The target is a bacterial thioredoxin-like fold domain-containing protein.

Target sequence: MPLLSPQDEQVLTKHLSAMEKRVEVVLFSQAIGGGESGVVAKQVLDEVARLNDKITIVEKNFILDLDDRAKYGVDKSPAIVILSDGHYTRMRMFGAPTGYEFVGLVEAILIAGTGRVDLEEKTLEMLATVDKPTHIQVFSTPT

Starting minibinder: METNTVRIHLVDTRKTGEDPEKYKLSEEDLVELAKAPDVEVPAIIEATELIQLLVAAHPDQLDLEFIFQ

Predicted starting complex, target first:
């Protein structure tokens, strides 16, 4: 059963048509013992990738692909990593990308594919004042 | 290397009944949190805002992860 409605597919297809760069969506999942969240993650990604040829899904094995896990700091399954024209975007998503995380996935793909941001100049100036490497973790509470 | 960590716990005030203005974070608020040592806060913020900041940042300044619990 598809997760996207025909209307949602049509809207998303229009937005994704703005993509100029190739986006690889790397999915780390478990063939055995991973539960439903890995299956849901794969289904969501396949449905999104059908909407634009610039989107490629790359599957990795969470148990076996240890070099790739270390490369992207992946310590949970399922995990999604976004590459733009082959470059790591420094963005990871853990769990099935539904609800809030689906919005984040779509926005990540679109921004990675366009390379465009809509930020005020003062925000960019403030961002330049960050002088330590900063790791942002966003936790979505299940309730 | 010393990395500063910002932990954001998303709040759904429709479920708690609290005033959403209590938790809203602006992009400016996020930049200020990134400058504070090892901060952990409850918040309401859109994924788009976080991703735009990440993409605009120098590659050595920020990385981002979303964790569904």
């Amino acid at each position: 059963m598809p997760l996207l409605s025909p209307q949602d597919e049509q809207v998303l297809t229009k937005h994704l048509s703005a993509m100029e760069k190739r986006v690889e969506v790397v999915l780390f999942s478990q063939a055995i013992g991973g539960g439903e969240s890995g299956v849901v993650a794969k289904q969501v990604l396949d449905e999104v990738a059908r909407l634009n040829d610039k989107i490629t899904i790359v599957e990795k094995n969470f148990i076996l692909d240890l070099d790739d896990r270390a490369k992207y700091g992946v310590d949970k399954s399922p995990a999604i990593v976004i590459l733009s024209d082959g470059h790591y975007t420094r963005m990871r998503m853990f769990g099935a990308p539904t609800g809030y995380e689906f919005v984040g996935l779509v926005e990540a793909i679109l921004i990675a594919g366009t390379g465009r941001v809509d930020l005020e100049e003062k925000t960019l100036e403030m961002l330049a004042t960050v002088d330590k490497p900063t790791h942002i973790q966003v936790f979505s509470t299940p309730t | 290397m010393e990395t500063n960590t910002v932990r954001i716990h998303l709040v759904d005030t429709r479920k708690t009944g609290e005033d959403p203005e209590k938790y809203k974070l602006s992009e400016e608020d996020l930049v200020e949190l990134a400058k504070a040592p090892d901060v952990e806060v409850p918040a309401i913020i859109e994924a788009t805002e976080l991703i735009q900041l990440l993409v605009a940042a120098h590659p050595d300044q920020l990385d981002l992860e979303f964790i569904f619990q």

Every structure and binding effect described here was predicted by computer, not measured.

The first design tested Glu65Trp against the starting sequence, the initial baseline. On the binder's third strand, Glu65 had formed a salt bridge with the target's Arg92, hydrogen-bonded to His135 and Gln137, and rested against Phe94. The swap was predicted to diminish binding and was dropped. Tryptophan kept the backbone hydrogen bonds and reached the target's Met93, but lost the salt bridge and side-chain hydrogen bonds. A bulky, largely nonpolar ring probably suited these polar neighbors badly.

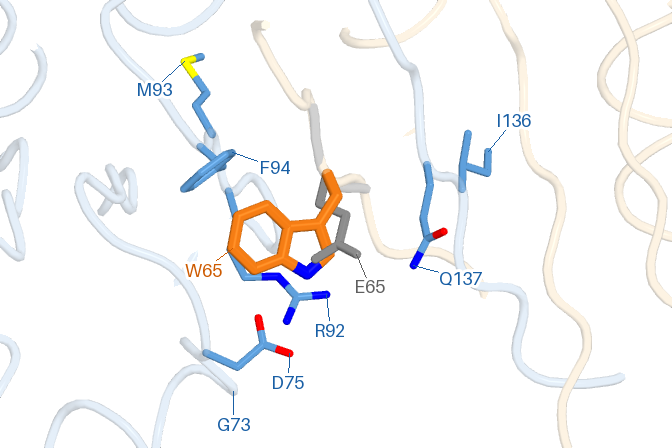
Glu65Trp, with the old side chain in gray, the new in orange, and target residues including Arg92, Phe94 and Gln137 in blue. Dashes in these pictures mark polar contacts in a single prediction; the text counts only contacts that most of the models share.

Lys15His altered a binder loop where lysine had touched the target's Thr143 and hydrogen-bonded to its backbone. Predicted binding stayed about the same, and the baseline stood. The shorter histidine only grazed Thr143, suggesting that this hydrogen bond contributed little.

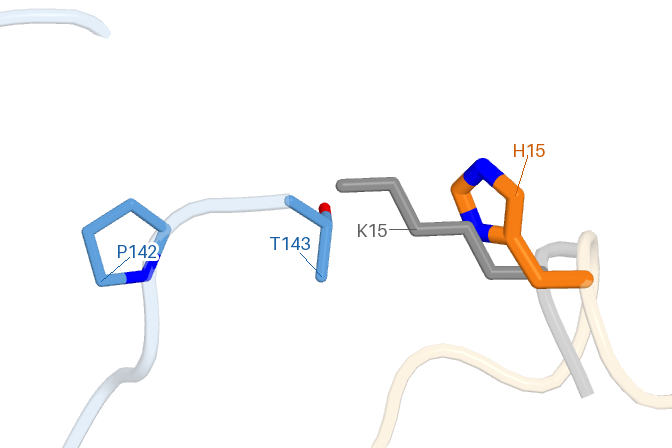
Lys15His beside the target's Pro142 and Thr143.

Asp63Asn returned to the third strand. Asp63 had made a salt bridge with the target's Arg92, hydrogen-bonded to His135, lain against Arg90, and paired its backbone with Thr134 and Ile136. This design was a far poorer predicted binder and was discarded. The model could not place it reliably on the target, so there were no new contacts to interpret. Asparagine is nearly the size of aspartate but neutral, which suggests that negative charge mattered beside these arginines.

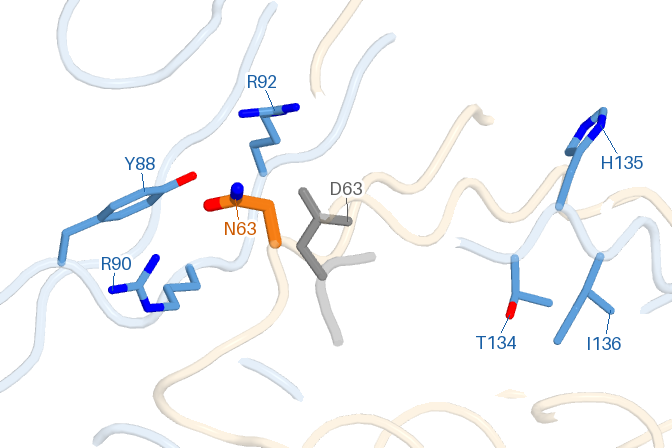
Asp63Asn with the target's Arg90, Arg92 and His135.

On the binder's first strand, His9Phe replaced a residue that had leaned on the target's Phe139. The design was about as likely to bind, by the model, so histidine stayed. Phenylalanine met the same partner, and either flat ring apparently served.

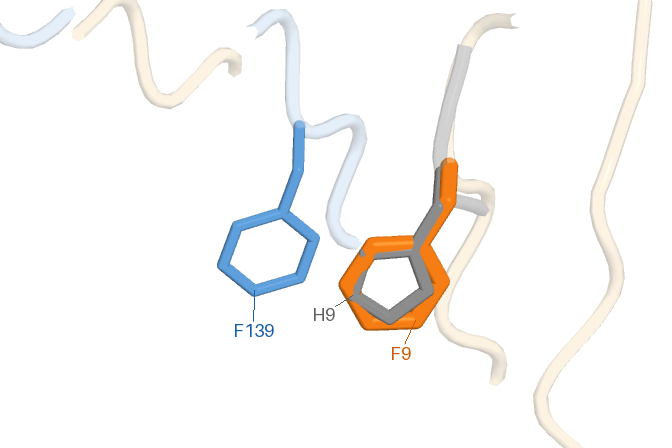
His9Phe next to the target's Phe139.

Thr3Tyr lay in the binder's opening loop, where threonine had contacted the target's Thr134 and His135. Predicted binding hardly moved, and the swap was set aside. Tyrosine touched Pro133 and His135 instead, seemingly trading one peripheral contact for another.

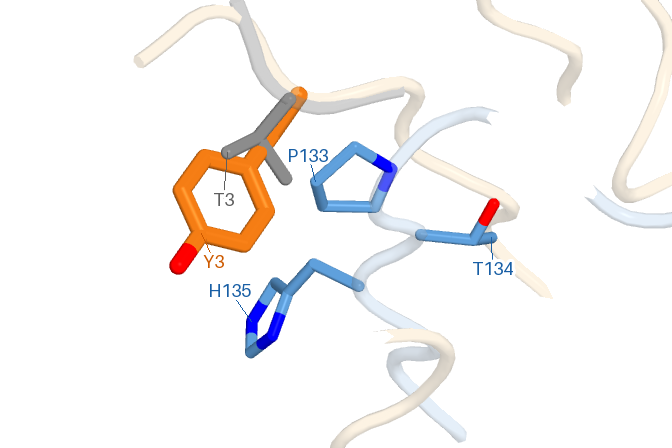
Thr3Tyr near the target's Pro133, Thr134 and His135.

Next came Leu10Met on the first strand. Leu10 had nestled against the target's Tyr100, Val138 and Ser140 and made a backbone hydrogen bond with Phe139. The result was a comparable predicted binder, leaving the baseline in place. Methionine preserved these contacts and also lay against Phe139, while binder Lys15 lost its hydrogen bond to Thr143. A more flexible hydrophobic chain seemed to do the same job.

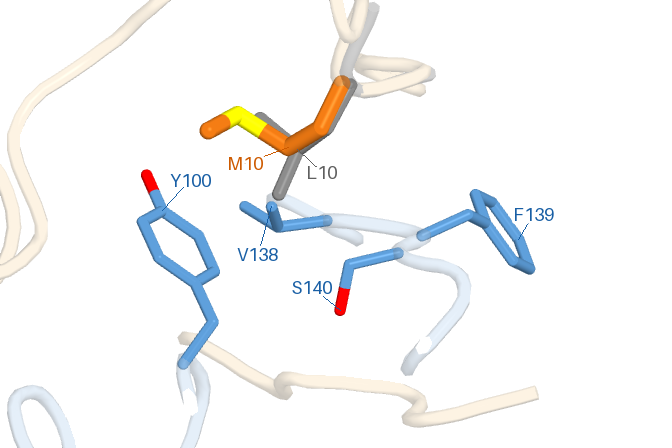
Leu10Met among the target's Tyr100, Val138, Phe139 and Ser140.

Glu49Arg reversed a charge on the binder's second helix, at a residue with no consistent target contact. The swap was predicted to boost binding, and this design became the baseline. Arg49 lay against the target's Glu107 and formed a salt bridge with it, so replacing an acid with a long, positive side chain plausibly suited this acidic spot. Other contacts shifted as well: binder Thr48 left Glu107, and binder Glu27 gained a hydrogen bond to the target's Thr123 while nearing the like-charged Glu120. The salt bridge may therefore have been only part of the reason.

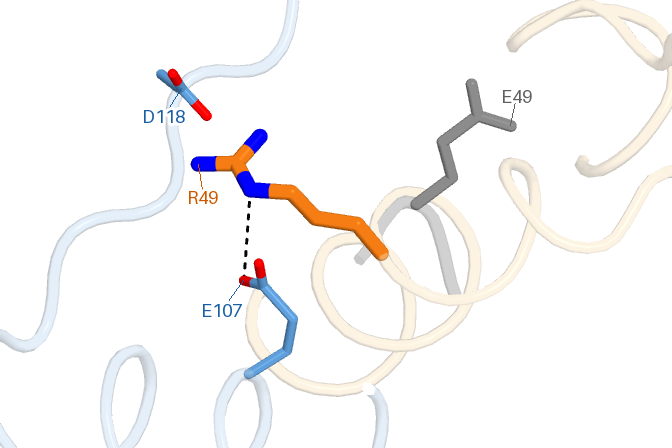
Glu49Arg with the target's Glu107 and Asp118.

With Arg49 carried forward, Leu10Phe revisited the first strand. In this baseline, Leu10 had touched the target's Val138 and used its backbone to hydrogen-bond with Phe139 and Thr141. Binding was predicted to be much the same, and leucine remained. Phenylalanine held on to Val138 and Phe139 but lost the Thr141 bond. Together with the methionine design, this suggested room for hydrophobic side chains of several shapes.

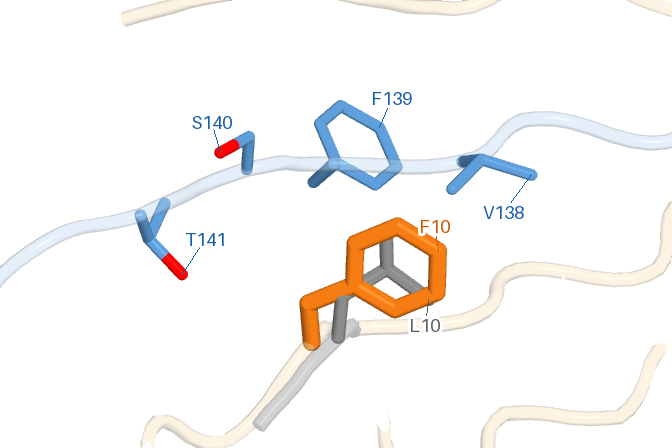
Leu10Phe along the target's Val138, Phe139, Ser140 and Thr141.

Glu27Gln removed a charge from the binder's first helix. Glu27 had contacted the target's Leu119, hydrogen-bonded to Thr123 and sat close to the negative Glu120. By the model, the design was no more or less likely to bind, and it was not kept. Glutamine retained the Thr123 bond and ended the like-charge pairing, but no longer touched Leu119. These effects may have cancelled, or each may have been small.

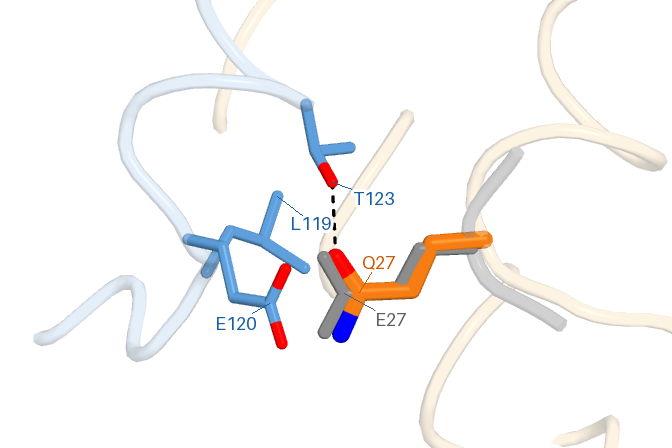
Glu27Gln near the target's Leu119, Glu120 and Thr123.

Glu65Ser shortened the third-strand residue that had bridged to the target's Arg92, hydrogen-bonded to His135 and Gln137, and touched Phe94. It made a similar predicted binder, so the baseline held. Serine hydrogen-bonded to Arg92 and His135, and neighboring binder Asp63 regained a salt bridge with Arg92 that the current baseline lacked. Set beside the tryptophan design, this implied that position 65 could do without charge if it still offered a compact hydrogen-bonding group.

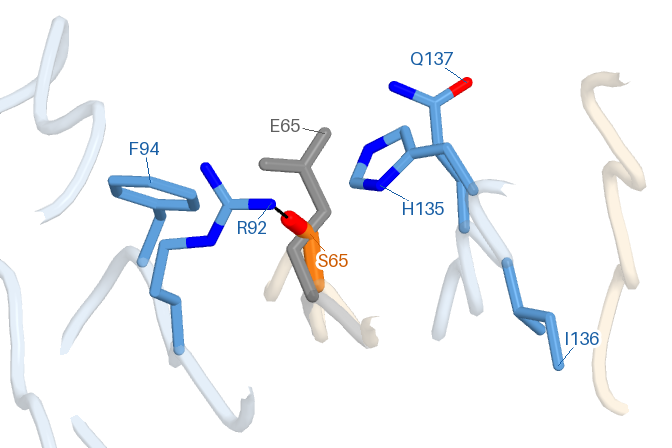
Glu65Ser with the target's Arg92, Phe94, His135 and Gln137.

Glu32Tyr changed a first-helix residue that had only brushed the target's Met126. The swap had no clear effect on predicted binding and was left behind. Tyrosine found no lasting partner, probably because the position lay at the rim of the interface. Binder Glu28 lost both its salt bridge to the target's Lys122 and its closeness to Glu120, without evident net cost.

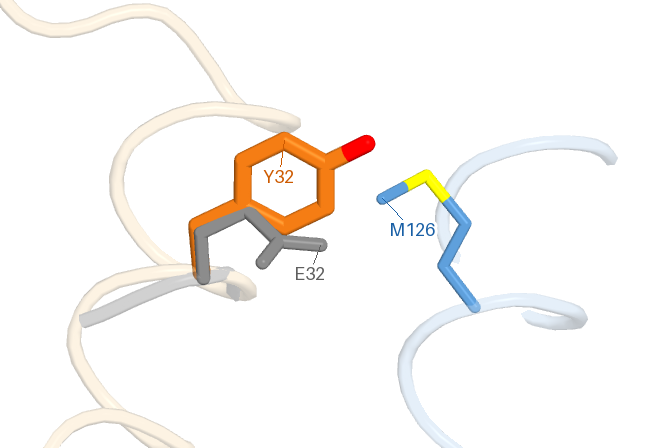
Glu32Tyr beside the target's Met126.

At the binder's C-terminus, Gln69Arg replaced a residue whose backbone had hydrogen-bonded to the target's Ser140. Predicted binding was essentially unchanged, and glutamine stayed. Arginine also bonded to Ser140 through its backbone, so the side chain likely mattered little.

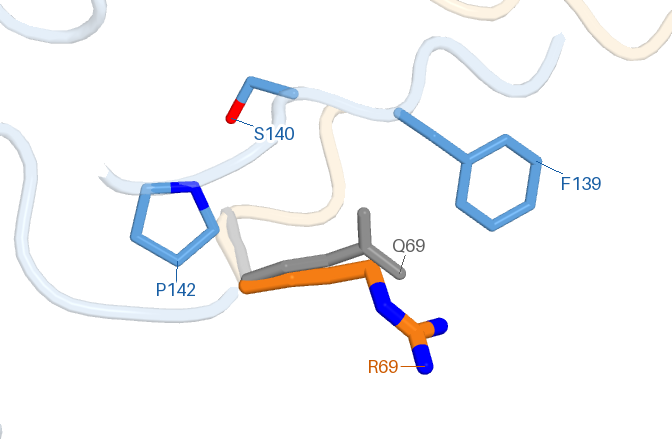
Gln69Arg near the target's Phe139, Ser140 and Pro142.

Leu64Val trimmed a third-strand residue that had sat against the target's Met91 and Ile136 and paired its backbone with Arg90 and Arg92. The design was a better predicted binder and took over as the baseline. Valine kept the same partners, so its own contacts did not explain the gain. It branches close to the backbone and favors strand conformations, which may have steadied this segment. Elsewhere, binder Glu28, Glu32 and Gln52 gained contact with the target's Lys122, Met126 and Ala108, respectively, while binder Val55 left Met91, hinting that the helices had resettled.

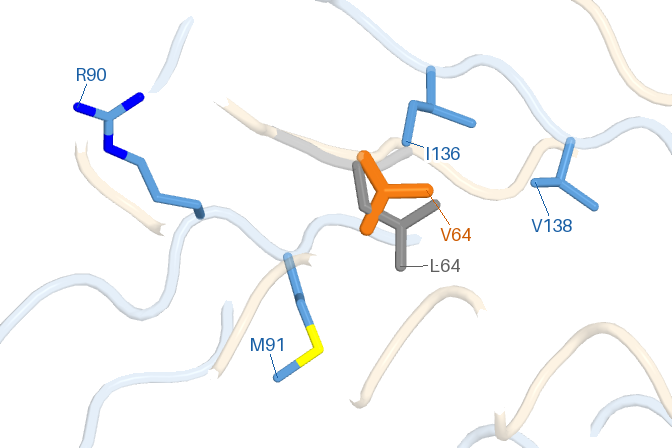
Leu64Val among the target's Arg90, Met91, Ile136 and Val138.

On the baseline carrying Arg49 and Val64, Phe68Arg altered the end of the third strand. Phe68 had covered the target's Met93 through Pro97 and touched Glu101, with a backbone bond to Phe94. The design came out about equally likely to bind, by the model, and was not adopted. Arginine kept the backbone bond, hydrogen-bonded to Ala96 and Thr98, and formed a salt bridge with Glu101. These polar interactions apparently made up for the lost ring contacts without exceeding them.

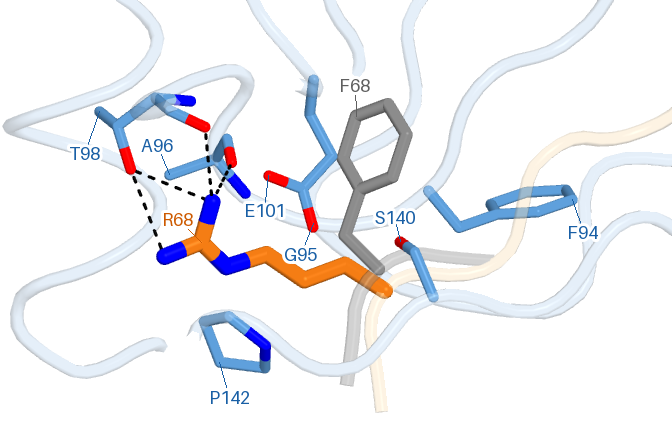
Phe68Arg with the target's Phe94, Ala96, Thr98 and Glu101.

Phe66Tyr added a hydroxyl to a third-strand ring that had rested on the target's Met93 and Val138, its backbone paired with Arg92 and Phe94. The swap was predicted neither to boost nor to diminish binding appreciably, so phenylalanine remained. Tyrosine reproduced those contacts, and its hydroxyl found no hydrogen-bond partner on the target. The shared ring presumably did the work.

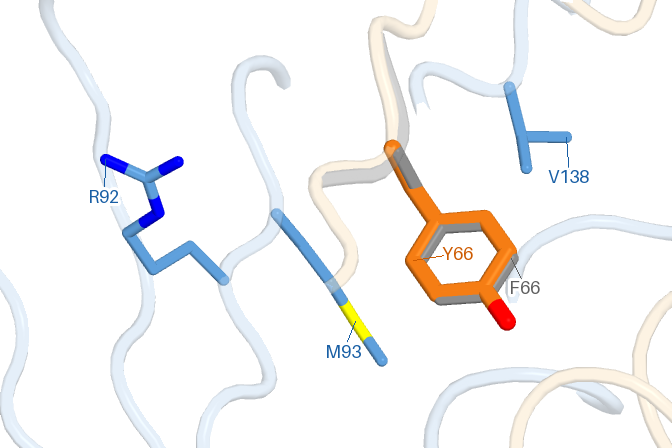
Phe66Tyr against the target's Arg92, Met93 and Val138.

Phe68Tyr made the same change to the ring lying across the target's Met93 through Pro97 and Glu101. Predicted binding stayed level, as did the baseline. Tyrosine covered the same surface, although binder Gln69 lost its backbone bond to Ser140. With arginine also tolerated, this site seemed open to large side chains of quite different chemistry.

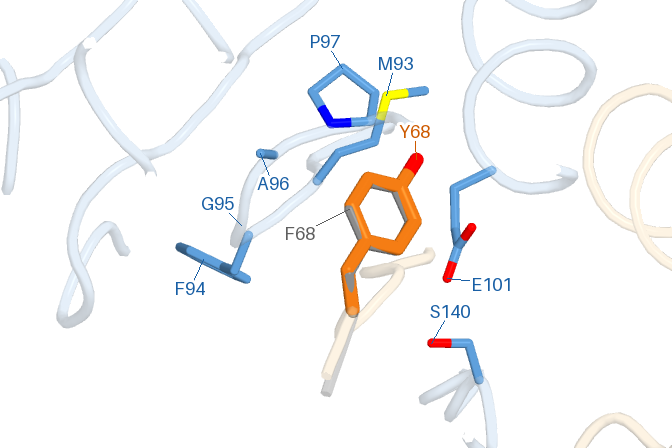
Phe68Tyr over the target's Met93, Phe94, Gly95, Ala96, Pro97 and Glu101.

Val55Tyr enlarged a second-helix residue that had touched the target's Arg90. By the model, this design was less likely to bind, and it was rejected. Tyrosine contacted Thr89 and Ile111 instead. On the binder's first helix, Glu27 lost its contacts with the target's Leu119 and the Glu120 backbone, and Glu28 no longer lay against Lys122. The larger ring may have nudged both helices away from their earlier fit.

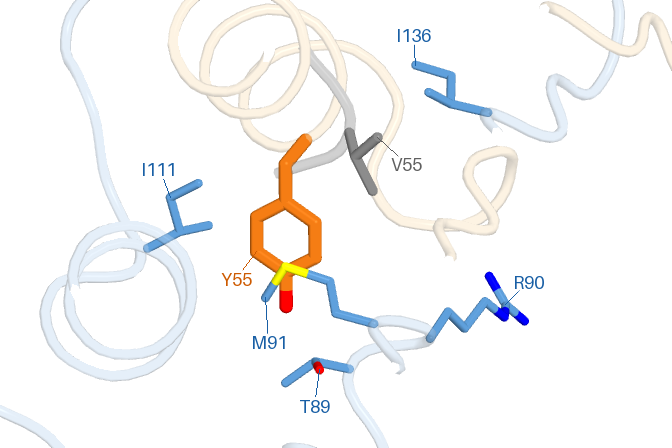
Val55Tyr among the target's Thr89, Arg90, Met91 and Ile111.

Asn4Asp introduced a charge at the start of the first strand. Asn4 had hydrogen-bonded to the target's Lys132, touched Thr134, and paired its backbone with Pro133 and His135. The design was an equivalent predicted binder, and asparagine was retained. Aspartate formed a salt bridge with Lys132 but lost the Pro133 and Thr134 contacts, which perhaps offset any benefit.

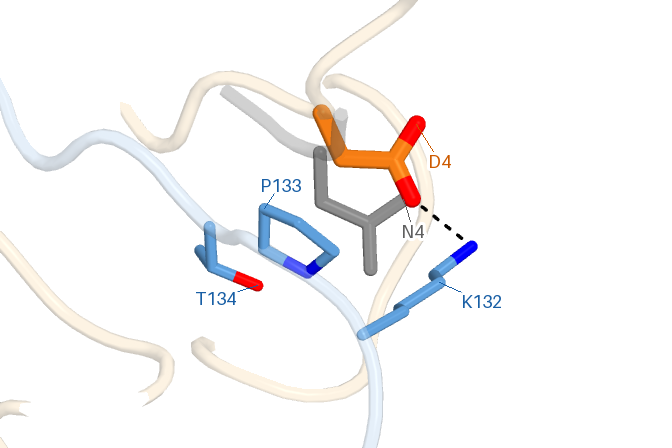
Asn4Asp near the target's Lys132, Pro133 and Thr134.

The best design overall carried Glu49Arg and Leu64Val. It was a better predicted binder than the start, with a confidently modelled interface.

Final minibinder: METNTVRIHLVDTRKTGEDPEKYKLSEEDLVELAKAPDVEVPAIIEATRLIQLLVAAHPDQLDVEFIFQ

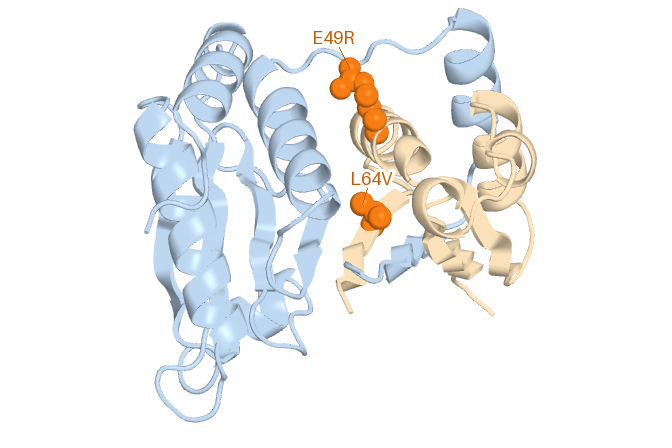
The whole final complex, with the target in pale blue, the binder in pale orange, and the changed side chains, Arg49 and Val64, as orange spheres.

For this target, the predictions favored an interface built on backbone pairing. The binder's first strand ran along the target's Pro133 to Phe139, while its third strand bonded to Thr134 through Ser140 on one side and Arg90 through Phe94 on the other. On that third strand, they favored an acid at position 63 near the target's Arg90 and Arg92, valine over leucine at 64 against Met91 and Ile136, and a hydrogen-bonding side chain such as glutamate or serine at 65. Either aromatic ring tested served at 66, and 68 accepted a ring or an arginine that reached the target's Glu101.

On the binder's second helix, the predictions favored a positive side chain at 49 facing the target's Glu107 and a small hydrophobic one at 55. Position 10 accepted varied hydrophobic residues, and the swaps tried at 3, 4, 9, 15, 27, 32 and 69 made little difference. The changes to avoid, by the model, were bulky rings at 55 or 65 and, above all, replacing the charged Asp63 with neutral asparagine.